Mutations in a minibinder against a PAN domain-containing protein from Xanthomonadales

Target sequence: MSIRYIAFAVLLAASVRAAFAQSPIPLEAGVDRPGSDMAEIALVDAAPQDCAALCAEHPECKAFTFVAAGIQGDSAVCWLKNAVPTPVVSDCCTSGVRDAGWVWGVDRPGSDYRDFDLDQEDPALCQQACLEDAACQAFTYVRPGLQGDAPRCWLKEAVPAPMTSDCCASGILDRRQ

Starting binder sequence: MKNKYFDKLLKAGKITLEDMEEYFKEEYGYPFKEFRDNPFAEPATDRFWEVLQRIIYRQYLKWKERKEKKQ

Backbone model:
């Protein structure tokens, strides 16, 4: 079987954490994440949730893209990824990011020390900016069209209380010793 | 194990090798025996393989239902 299950070749060294189910990976409908593919799994008559479940159970999977049937062949294709590619809006596809480190629908107002526009609609860019700045402990990504045409990233020097809001995705980076 | 769930279904009579060979040939284009005989799935967990087998079984049941309704 020279094939679609070749994902075996990937692995190794997995330090398998608890062998029970991972939390469900949220679906990003209408989003492609091209690149970083580690496995290609053809799935007959499948749904995006099936691809998310496979990613959740693979120790090296950090993201996935589910391509609907009829686009890359007769079957749907579940692409498992060992990194998190930049998202691209596309009707083909539903993607997801394992343990993204942010939560949609959550704002964290306050403690802002830096804010800037992002070039892409991707909370990971805001997270990365936070990771790269030692002062940053939390961040909020704001959807485009709310604080200007571009999406906006707010970096925070403390961790404010969460507030439910459709504007935003927020995350925490714990840098304490 | 990669085949643990399918082996359970075979023992319980919920699938047969004949049906699974026909299913794999028609829908996946390669033999079920080839899927079963690949001994090295060490990169993935037992849970990963169980989830994959459950997805395949669910689709097999839909395929079998369609085959039985074909007049």
């Amino acid at each position: 079987m020279s094939i679609r299950y070749i994902a075996f070749a990937v692995l190794l060294a997995a330090s398998v954490r608890a062998a029970f189910a991972q939390s469900p990976i949220p679906l990003e409908a209408g989003v492609d994440r091209p690149g970083s593919d580690m496995a290609e799994i053809a799935l007959v008559d499948a749904a995006p949730q099936d691809c998310a479940a496979l990613c959740a159970e693979h120790p090296e999977c950090k993201a996935f893209t589910f391509v609907a049937a009829g686009i890359q062949g007769d079957s749907a294709v579940c692409w498992l990824k060992n990194a998190v590619p930049t998202p691209v809006v596309s009707d083909c596809c539903t993607s997801g990011v394992r343990d993204a480190g942010w939560v949609w629908g959550v704002d964290r107002p306050g403690s802002d020390y830096r804010d800037f526009d992002l070039d892409q609609e991707d909370p990971a860019l805001c997270q990365q900016a936070c990771l790269e700045d030692a002062a940053c402990q939390a961040f909020t990504y704001v959807r485009p069209g709310l604080q200007g045409d571009a999406p906006r990233c707010w970096l925070k020097e403390a961790v404010p209380a969460p507030m439910t809001s459709d504007c935003c995705a927020s995350g925490i980076l714990d840098r304490r010793q | 194990m990669k085949n643990k769930y399918f082996d359970k279904l075979l023992k319980a009579g919920k699938i047969t090798l004949e049906d699974m060979e026909e299913y794999f040939k028609e829908e996946y284009g390669y033999p079920f025996k080839e899927f079963r005989d690949n001994p090295f799935a060490e990169p993935a967990t037992d849970r990963f393989w169980e989830v994959l087998q459950r997805i395949i079984y669910r689709q097999y049941l839909k395929w079998k239902e369609r085959k039985e309704k074909k007049q």

All structures and outcomes below reflect how a predictive model saw the interface, and none was measured in the laboratory.

1. The starting binder served as the working design, and the first mutation was Y28→I. Y28, in the binder's second helix, lay against V44 in a target loop. The change was predicted to weaken binding severely and was not kept. No reliable binding arrangement emerged, so the contacts of I28 could not be assigned. Isoleucine is hydrophobic, but it is shorter than tyrosine and branches close to the backbone, and it may have been unable to replace the broad ring against the valine.

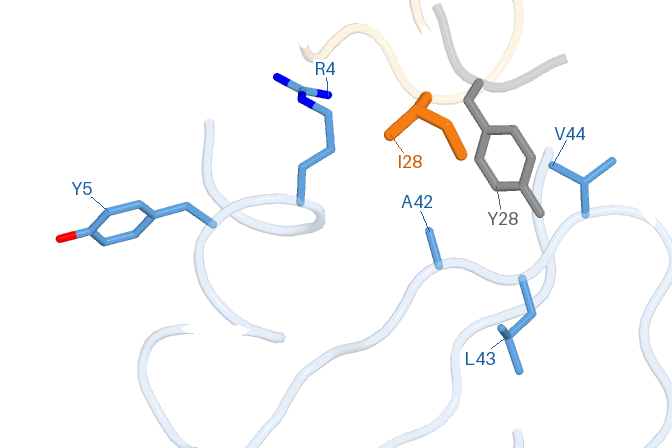
Y28→I near target A42, L43 and V44, with the old side chain in gray, the new one in orange and target residues in blue. These views use one predicted model apiece and draw its polar contacts as dashes; the discussion ignores those that don't recur across predictions.

2. The mutation Y28→D exchanged the same ring, the neighbor of target V44, for a short acidic side chain. Predicted affinity decreased sharply, again without a dependable model of the complex. A carboxylate is a poor partner for valine, but since the nonpolar isoleucine had fared similarly, loss of the tyrosine itself was the likelier common cause.

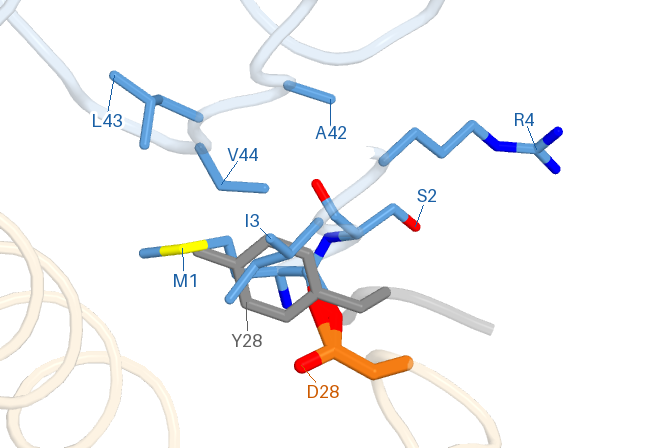
Y28→D with target R4, A42, L43 and V44 among the surrounding residues.

3. This design combined N38→H and F48→T. N38, in a binder loop, touched target F8, while F48, in the fourth helix, nestled among target L54, E57, H58 and L80. The pair was computed to be highly unfavorable, and the binder could not be placed with any certainty. A small, polar threonine would probably leave much of the phenylalanine's site empty, although this design could not separate that effect from the change at position 38.

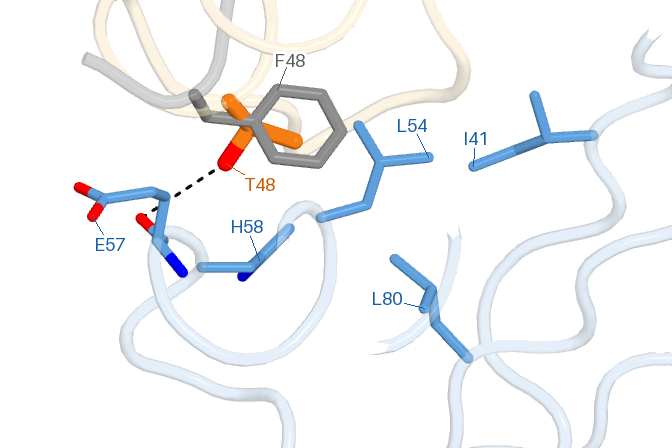
F48→T beside target I41, L54, E57, H58 and L80.

4. The single mutation F48→I put an aliphatic side chain in place of the ring that contacted target L54, E57, H58 and L80. The modelled interaction became much weaker, and no trustworthy bound structure was obtained. With nothing else altered, this indicated that hydrophobicity alone was insufficient at position 48. The site probably needed the length and flat shape of phenylalanine.

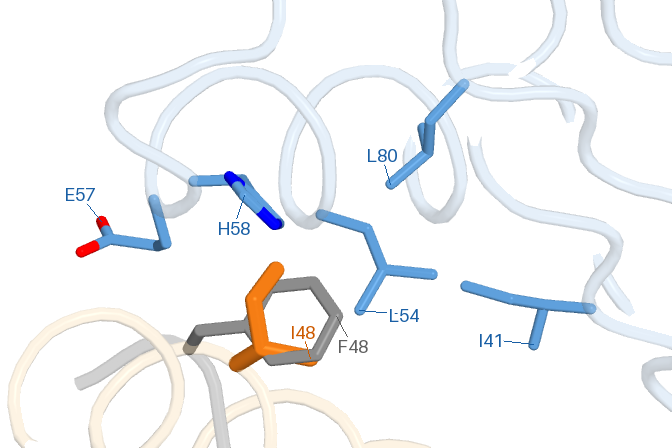
F48→I and the target site formed by I41, L54, E57, H58 and L80.

5. The mutations A44→R and F48→Y were made together. Binder A44, in the loop preceding the fourth helix, only grazed target H58, and F48 held its contacts with target L54, E57, H58 and L80. The combination was expected to reduce affinity and was discarded. The binder shifted, with R44 resting against H58 and Y48 keeping L54, E57 and H58 but losing L80. The added hydroxyl may have suited the nonpolar part of the site poorly, or the arginine may have displaced the loop; neither mutation could be singled out.

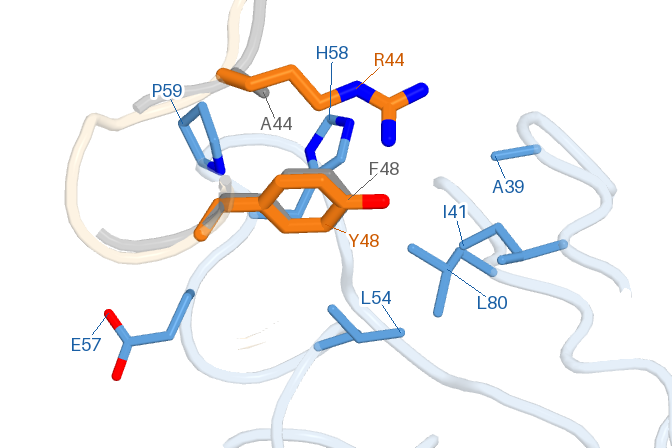
F48→Y and A44→R with target I41, L54, E57, H58, P59 and L80.

6. This design carried W49→L and I55→Y, both in the fourth helix. W49 had no consistent contact with the target, whereas I55 lay against D50 and L54 of a target helix. A large decrease in affinity was predicted, and the model gave no credible placement of the binder. Tyrosine may have been too bulky for the space between the helices. Equally, removing the tryptophan may have disturbed the binder's own fold.

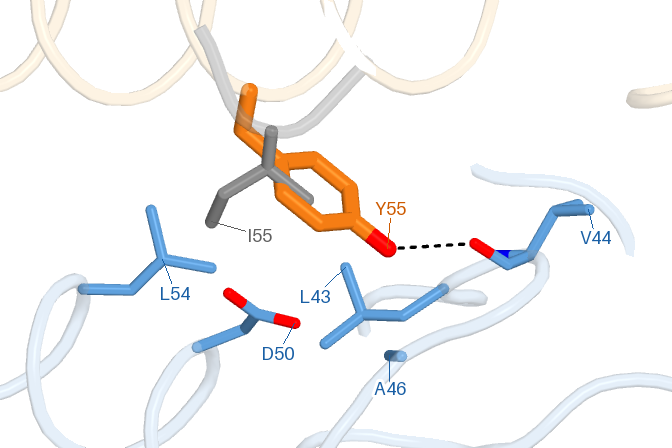
I55→Y near target L43, V44, A46, D50 and L54.

7. The mutation I55→V removed one carbon from the side chain that touched target D50 and L54. It was predicted to weaken binding and was not retained. The binder moved, and V55 still met D50 but no longer reached L54. The full length of isoleucine therefore appeared to be needed for hydrophobic contact with that leucine.

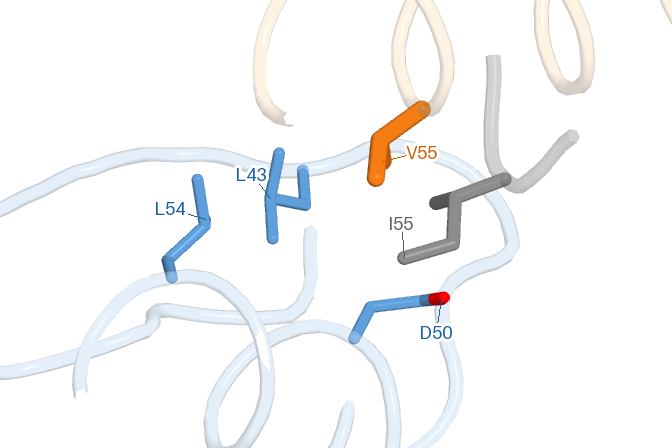
I55→V next to target L43, D50 and L54.

8. The mutations E34→I and P43→M were introduced together. E34, in the binder's third helix, made no lasting target contact, and the loop residue P43 brushed target L12. The modelled interaction got weaker. In the repositioned complex, I34 remained away from the target and M43 only skimmed H58. Binder V51 gained a contact with target E57, while binder Q59 lost one with target V44. Neither new hydrophobic side chain found a substantial partner, but the contacts did not reveal which mutation was responsible.

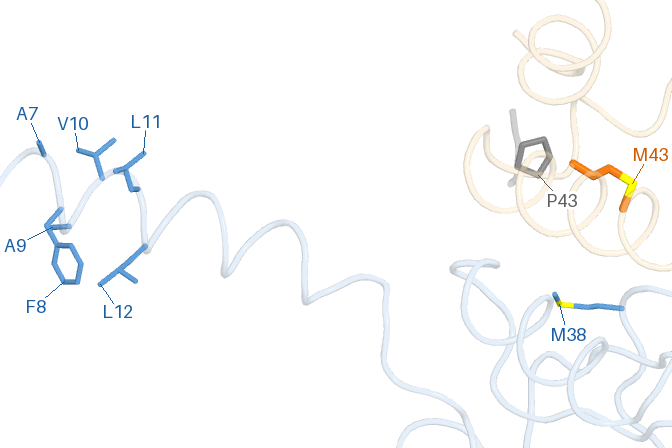
P43→M alongside target residues A7 to L12 and M38.

9. The mutation E27→R reversed the charge of a second-helix residue that lay against target V44. Predicted affinity was essentially unchanged, and the working design stayed as it was. The binder shifted, and R27 kept the V44 contact and formed a salt bridge with target D45, while binder R66 lost its own bridge to D45. One ion pair seemed simply to have replaced another.

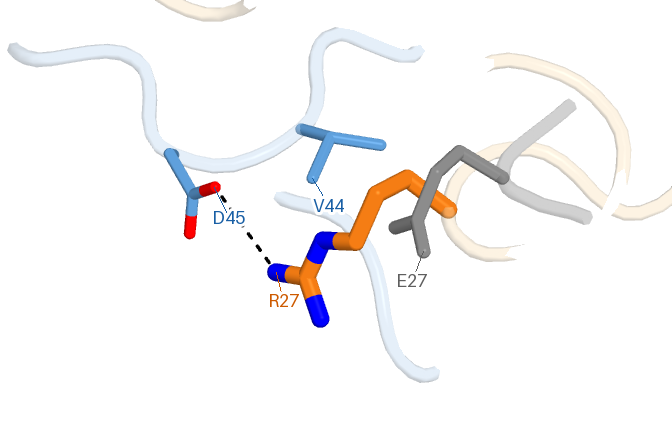
E27→R with target V44 and D45.

10. The mutation E27→W placed a large aromatic side chain at the same position beside target V44. It was computed to be unfavorable. W27 did touch V44, but the binder moved and its Y28 lost contact with that valine. Position 27 had accommodated flexible side chains of either charge, so the rigid indole probably interfered by crowding out the neighboring tyrosine.

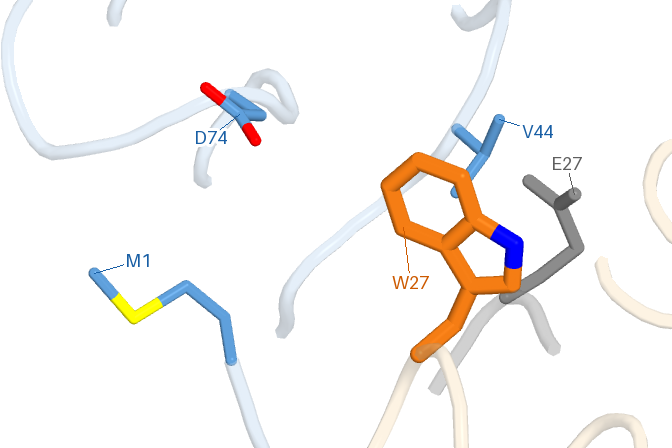
W27 and the original E27, drawn with target M1, V44 and D74.

11. The mutation P43→G replaced the loop proline that lightly touched target L12. It was predicted to strengthen binding, and this became the working design. The binder settled into a different position, with G43 just reaching target H58 and P59. The backbone of binder E42 gained a hydrogen bond to H58, although binder Q59 lost its contact with target V44. Glycine permits backbone conformations that are difficult for proline or methionine, and this freedom may have let the loop form the new bond.

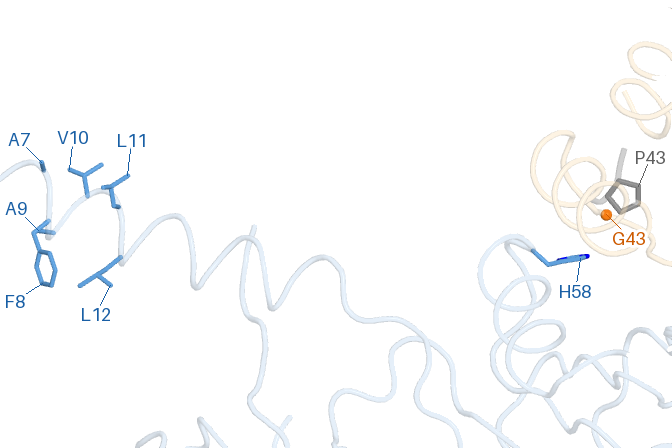
P43→G with target residues A7 to L12 and H58.

12. In the working design, now carrying G43, the mutation A44→L enlarged a loop residue that was in marginal contact with target H58. Predicted affinity decreased, and the alanine was kept. L44 made fuller contact with H58, but binder F40 came away from target I41. The extra bulk may have altered the loop enough to cost a more useful hydrophobic contact.

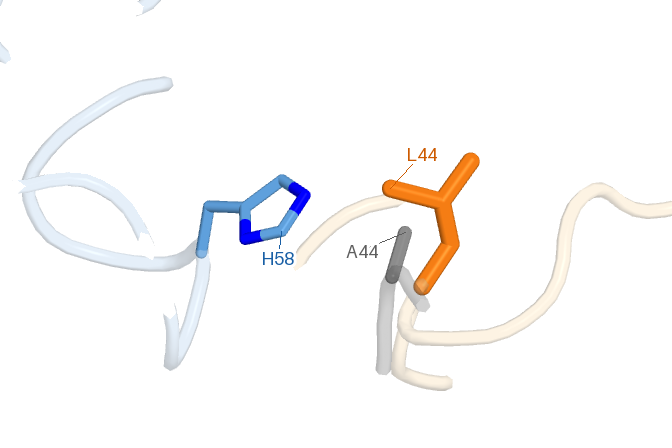
A44→L beside target H58.

13. The mutation A44→S added a hydroxyl to the same alanine at the edge of target H58. This change was expected to reduce affinity. S44 made only glancing contacts with target V10 and H58, and binder Y28 lost a contact it had been making with target L43. Together with the leucine design and, less directly, the arginine design, this suggested that the loop was best served by a small, nonpolar residue here.

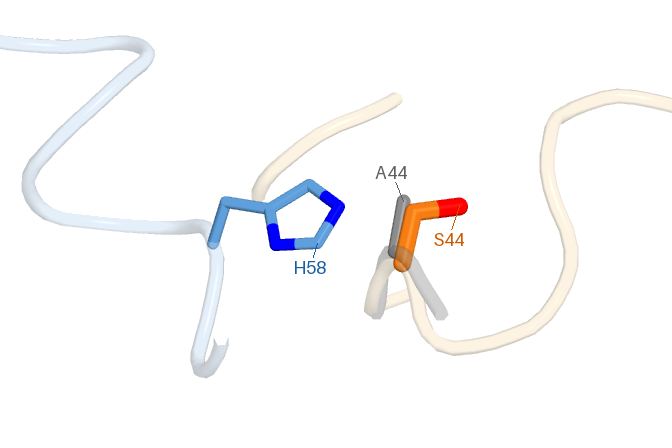
A44→S near target H58, with the earlier binder superimposed on the new arrangement.

14. This design combined D37→E in the third helix with L61→K in the fourth. Neither original residue was in regular contact with the target. The modelled interaction got stronger, and both mutations joined G43 in the working design. E37 and K61 also stayed clear of the target, so contacts did not explain the gain. Glutamate generally suits a helix better than aspartate, and lysine suits an exposed position better than leucine, but any such benefit was conjectural and could not be assigned to either mutation alone.

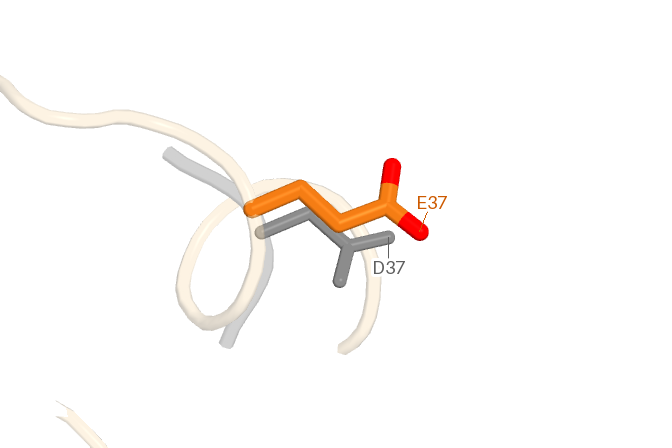
D37→E, with no target residue close enough to be drawn.

15. The mutation N3→G removed a side chain from the binder's N-terminal loop, where it had no persistent target contact. It was predicted to weaken binding and was dropped. G3 did not engage the target either, and the interface offered no explanation. Added flexibility within the binder was one possible cause.

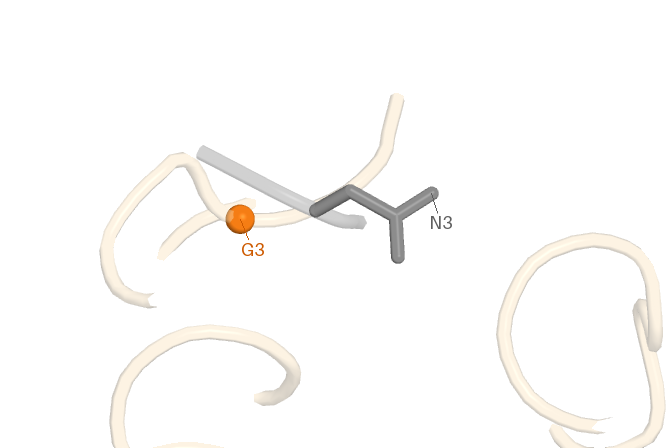
N3→G, with the earlier binder overlaid on the new arrangement and no target residue near enough to appear.

16. The mutation K62→E reversed a charge in the fourth helix, where K62 formed a salt bridge with target D45 in the working design. Predicted affinity fell steeply. E62 placed its carboxylate close to that of D45, so an attraction had probably been exchanged for a repulsion.

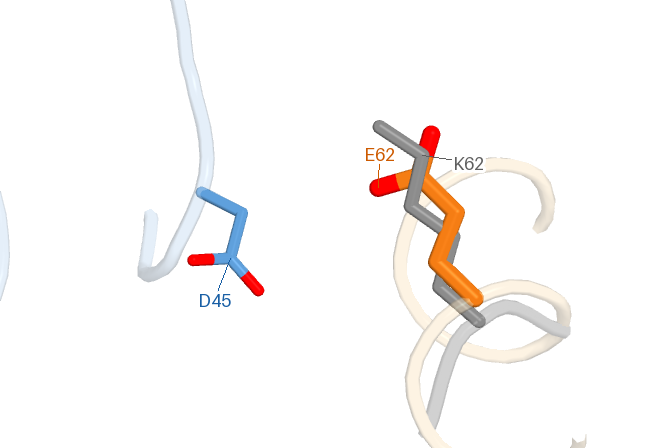
K62→E next to target D45.

17. The mutation K62→L substituted a neutral side chain for the same lysine partner of target D45. It was computed to be unfavorable, though less so than glutamate, and K62 was retained. L62 made no stable target contact, and binder R66 took up a salt bridge with D45, apparently without fully compensating. The preference for lysine over leucine, and for leucine over glutamate, was consistent with a position that sensed the negative charge of D45.

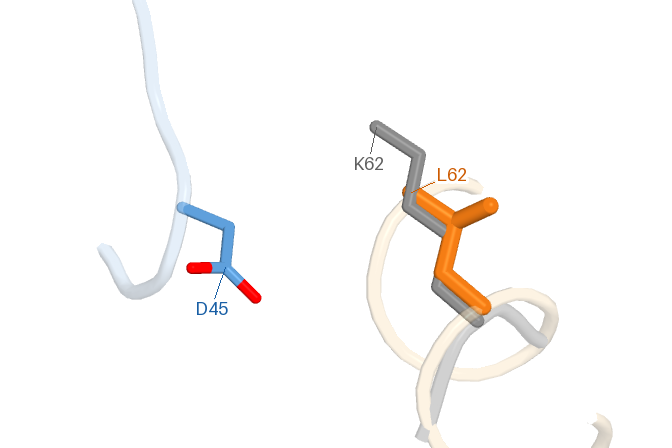
K62→L with target D45.

18. The mutation Q59→S shortened a fourth-helix residue that lay against target D45 and hydrogen-bonded to its backbone. It was expected to enhance affinity and was carried forward. S59 bonded to the backbone of target V44 instead, and binder R58 gained a hydrogen bond to the backbone of D45, while binder Y28 lost its contact with target L43. The smaller polar side chain may have made room for both S59 and R58 to engage the main chain of this target loop.

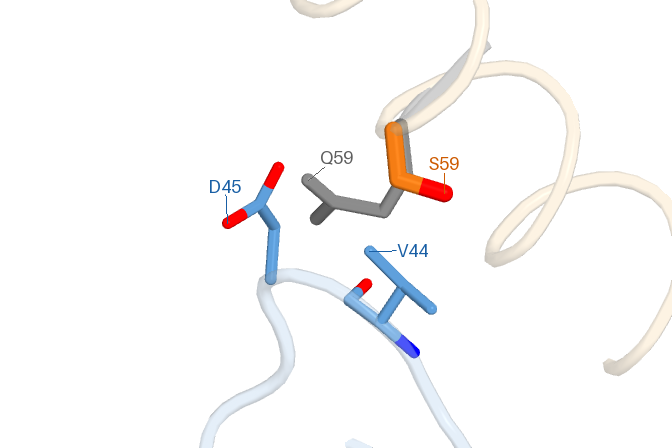
Q59→S beside target V44 and D45.

Design 18 was the best overall. It carried D37→E, P43→G, Q59→S and L61→K, had a confidently modelled interface, and was predicted to bind far more strongly than the starting binder.

Final binder sequence: MKNKYFDKLLKAGKITLEDMEEYFKEEYGYPFKEFRENPFAEGATDRFWEVLQRIIYRSYKKWKERKEKKQ

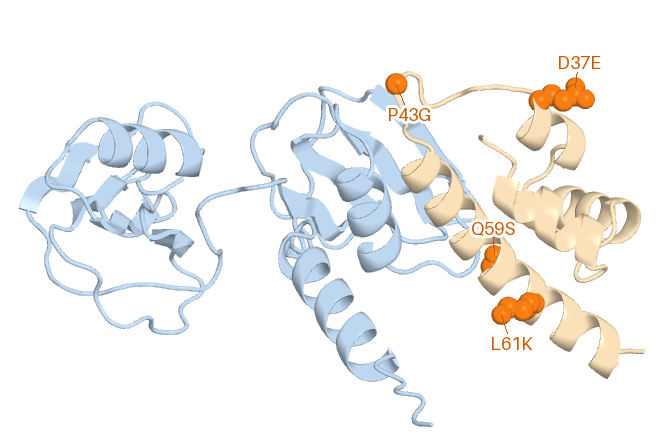
The whole final complex, with the target in pale blue, the binder in pale orange and the side chains that differ from the start as orange spheres.

For this target, the predictions favored a hydrophobic helix face laid against target A53 and L54. It was formed by binder F48, V51, L52 and I55, with phenylalanine at 48 also reaching target E57, H58 and L80, and isoleucine at 55 spanning D50 and L54. Tyrosine was favored at binder position 28, where it contacted target A42 and V44 and hydrogen-bonded to the V44 backbone. Position 27, also against V44, accepted glutamate or arginine.

Around this core, the models paired basic binder residues with target acids: R47 with E57, R58 with D50 and R66 with D45. Lysine was preferred at 62, although R66 supplied the bridge to D45 in the final model. Serine at 59 and arginine at 58 bonded to the backbone of target V44 and D45. In the binder loop, the predictions favored glycine at 43 and alanine at 44, with F40 against target I41, the E42 backbone bonded to target H58, and T45 bonded to the backbone of target E57.

The predictions argued against replacing the aromatic rings at 28 or 48, shortening I55, placing tryptophan at 27, adding bulk or polarity at 44, and especially putting an acid at 62 beside target D45. An added contact was not reliably beneficial in these models when it came at the expense of an existing one.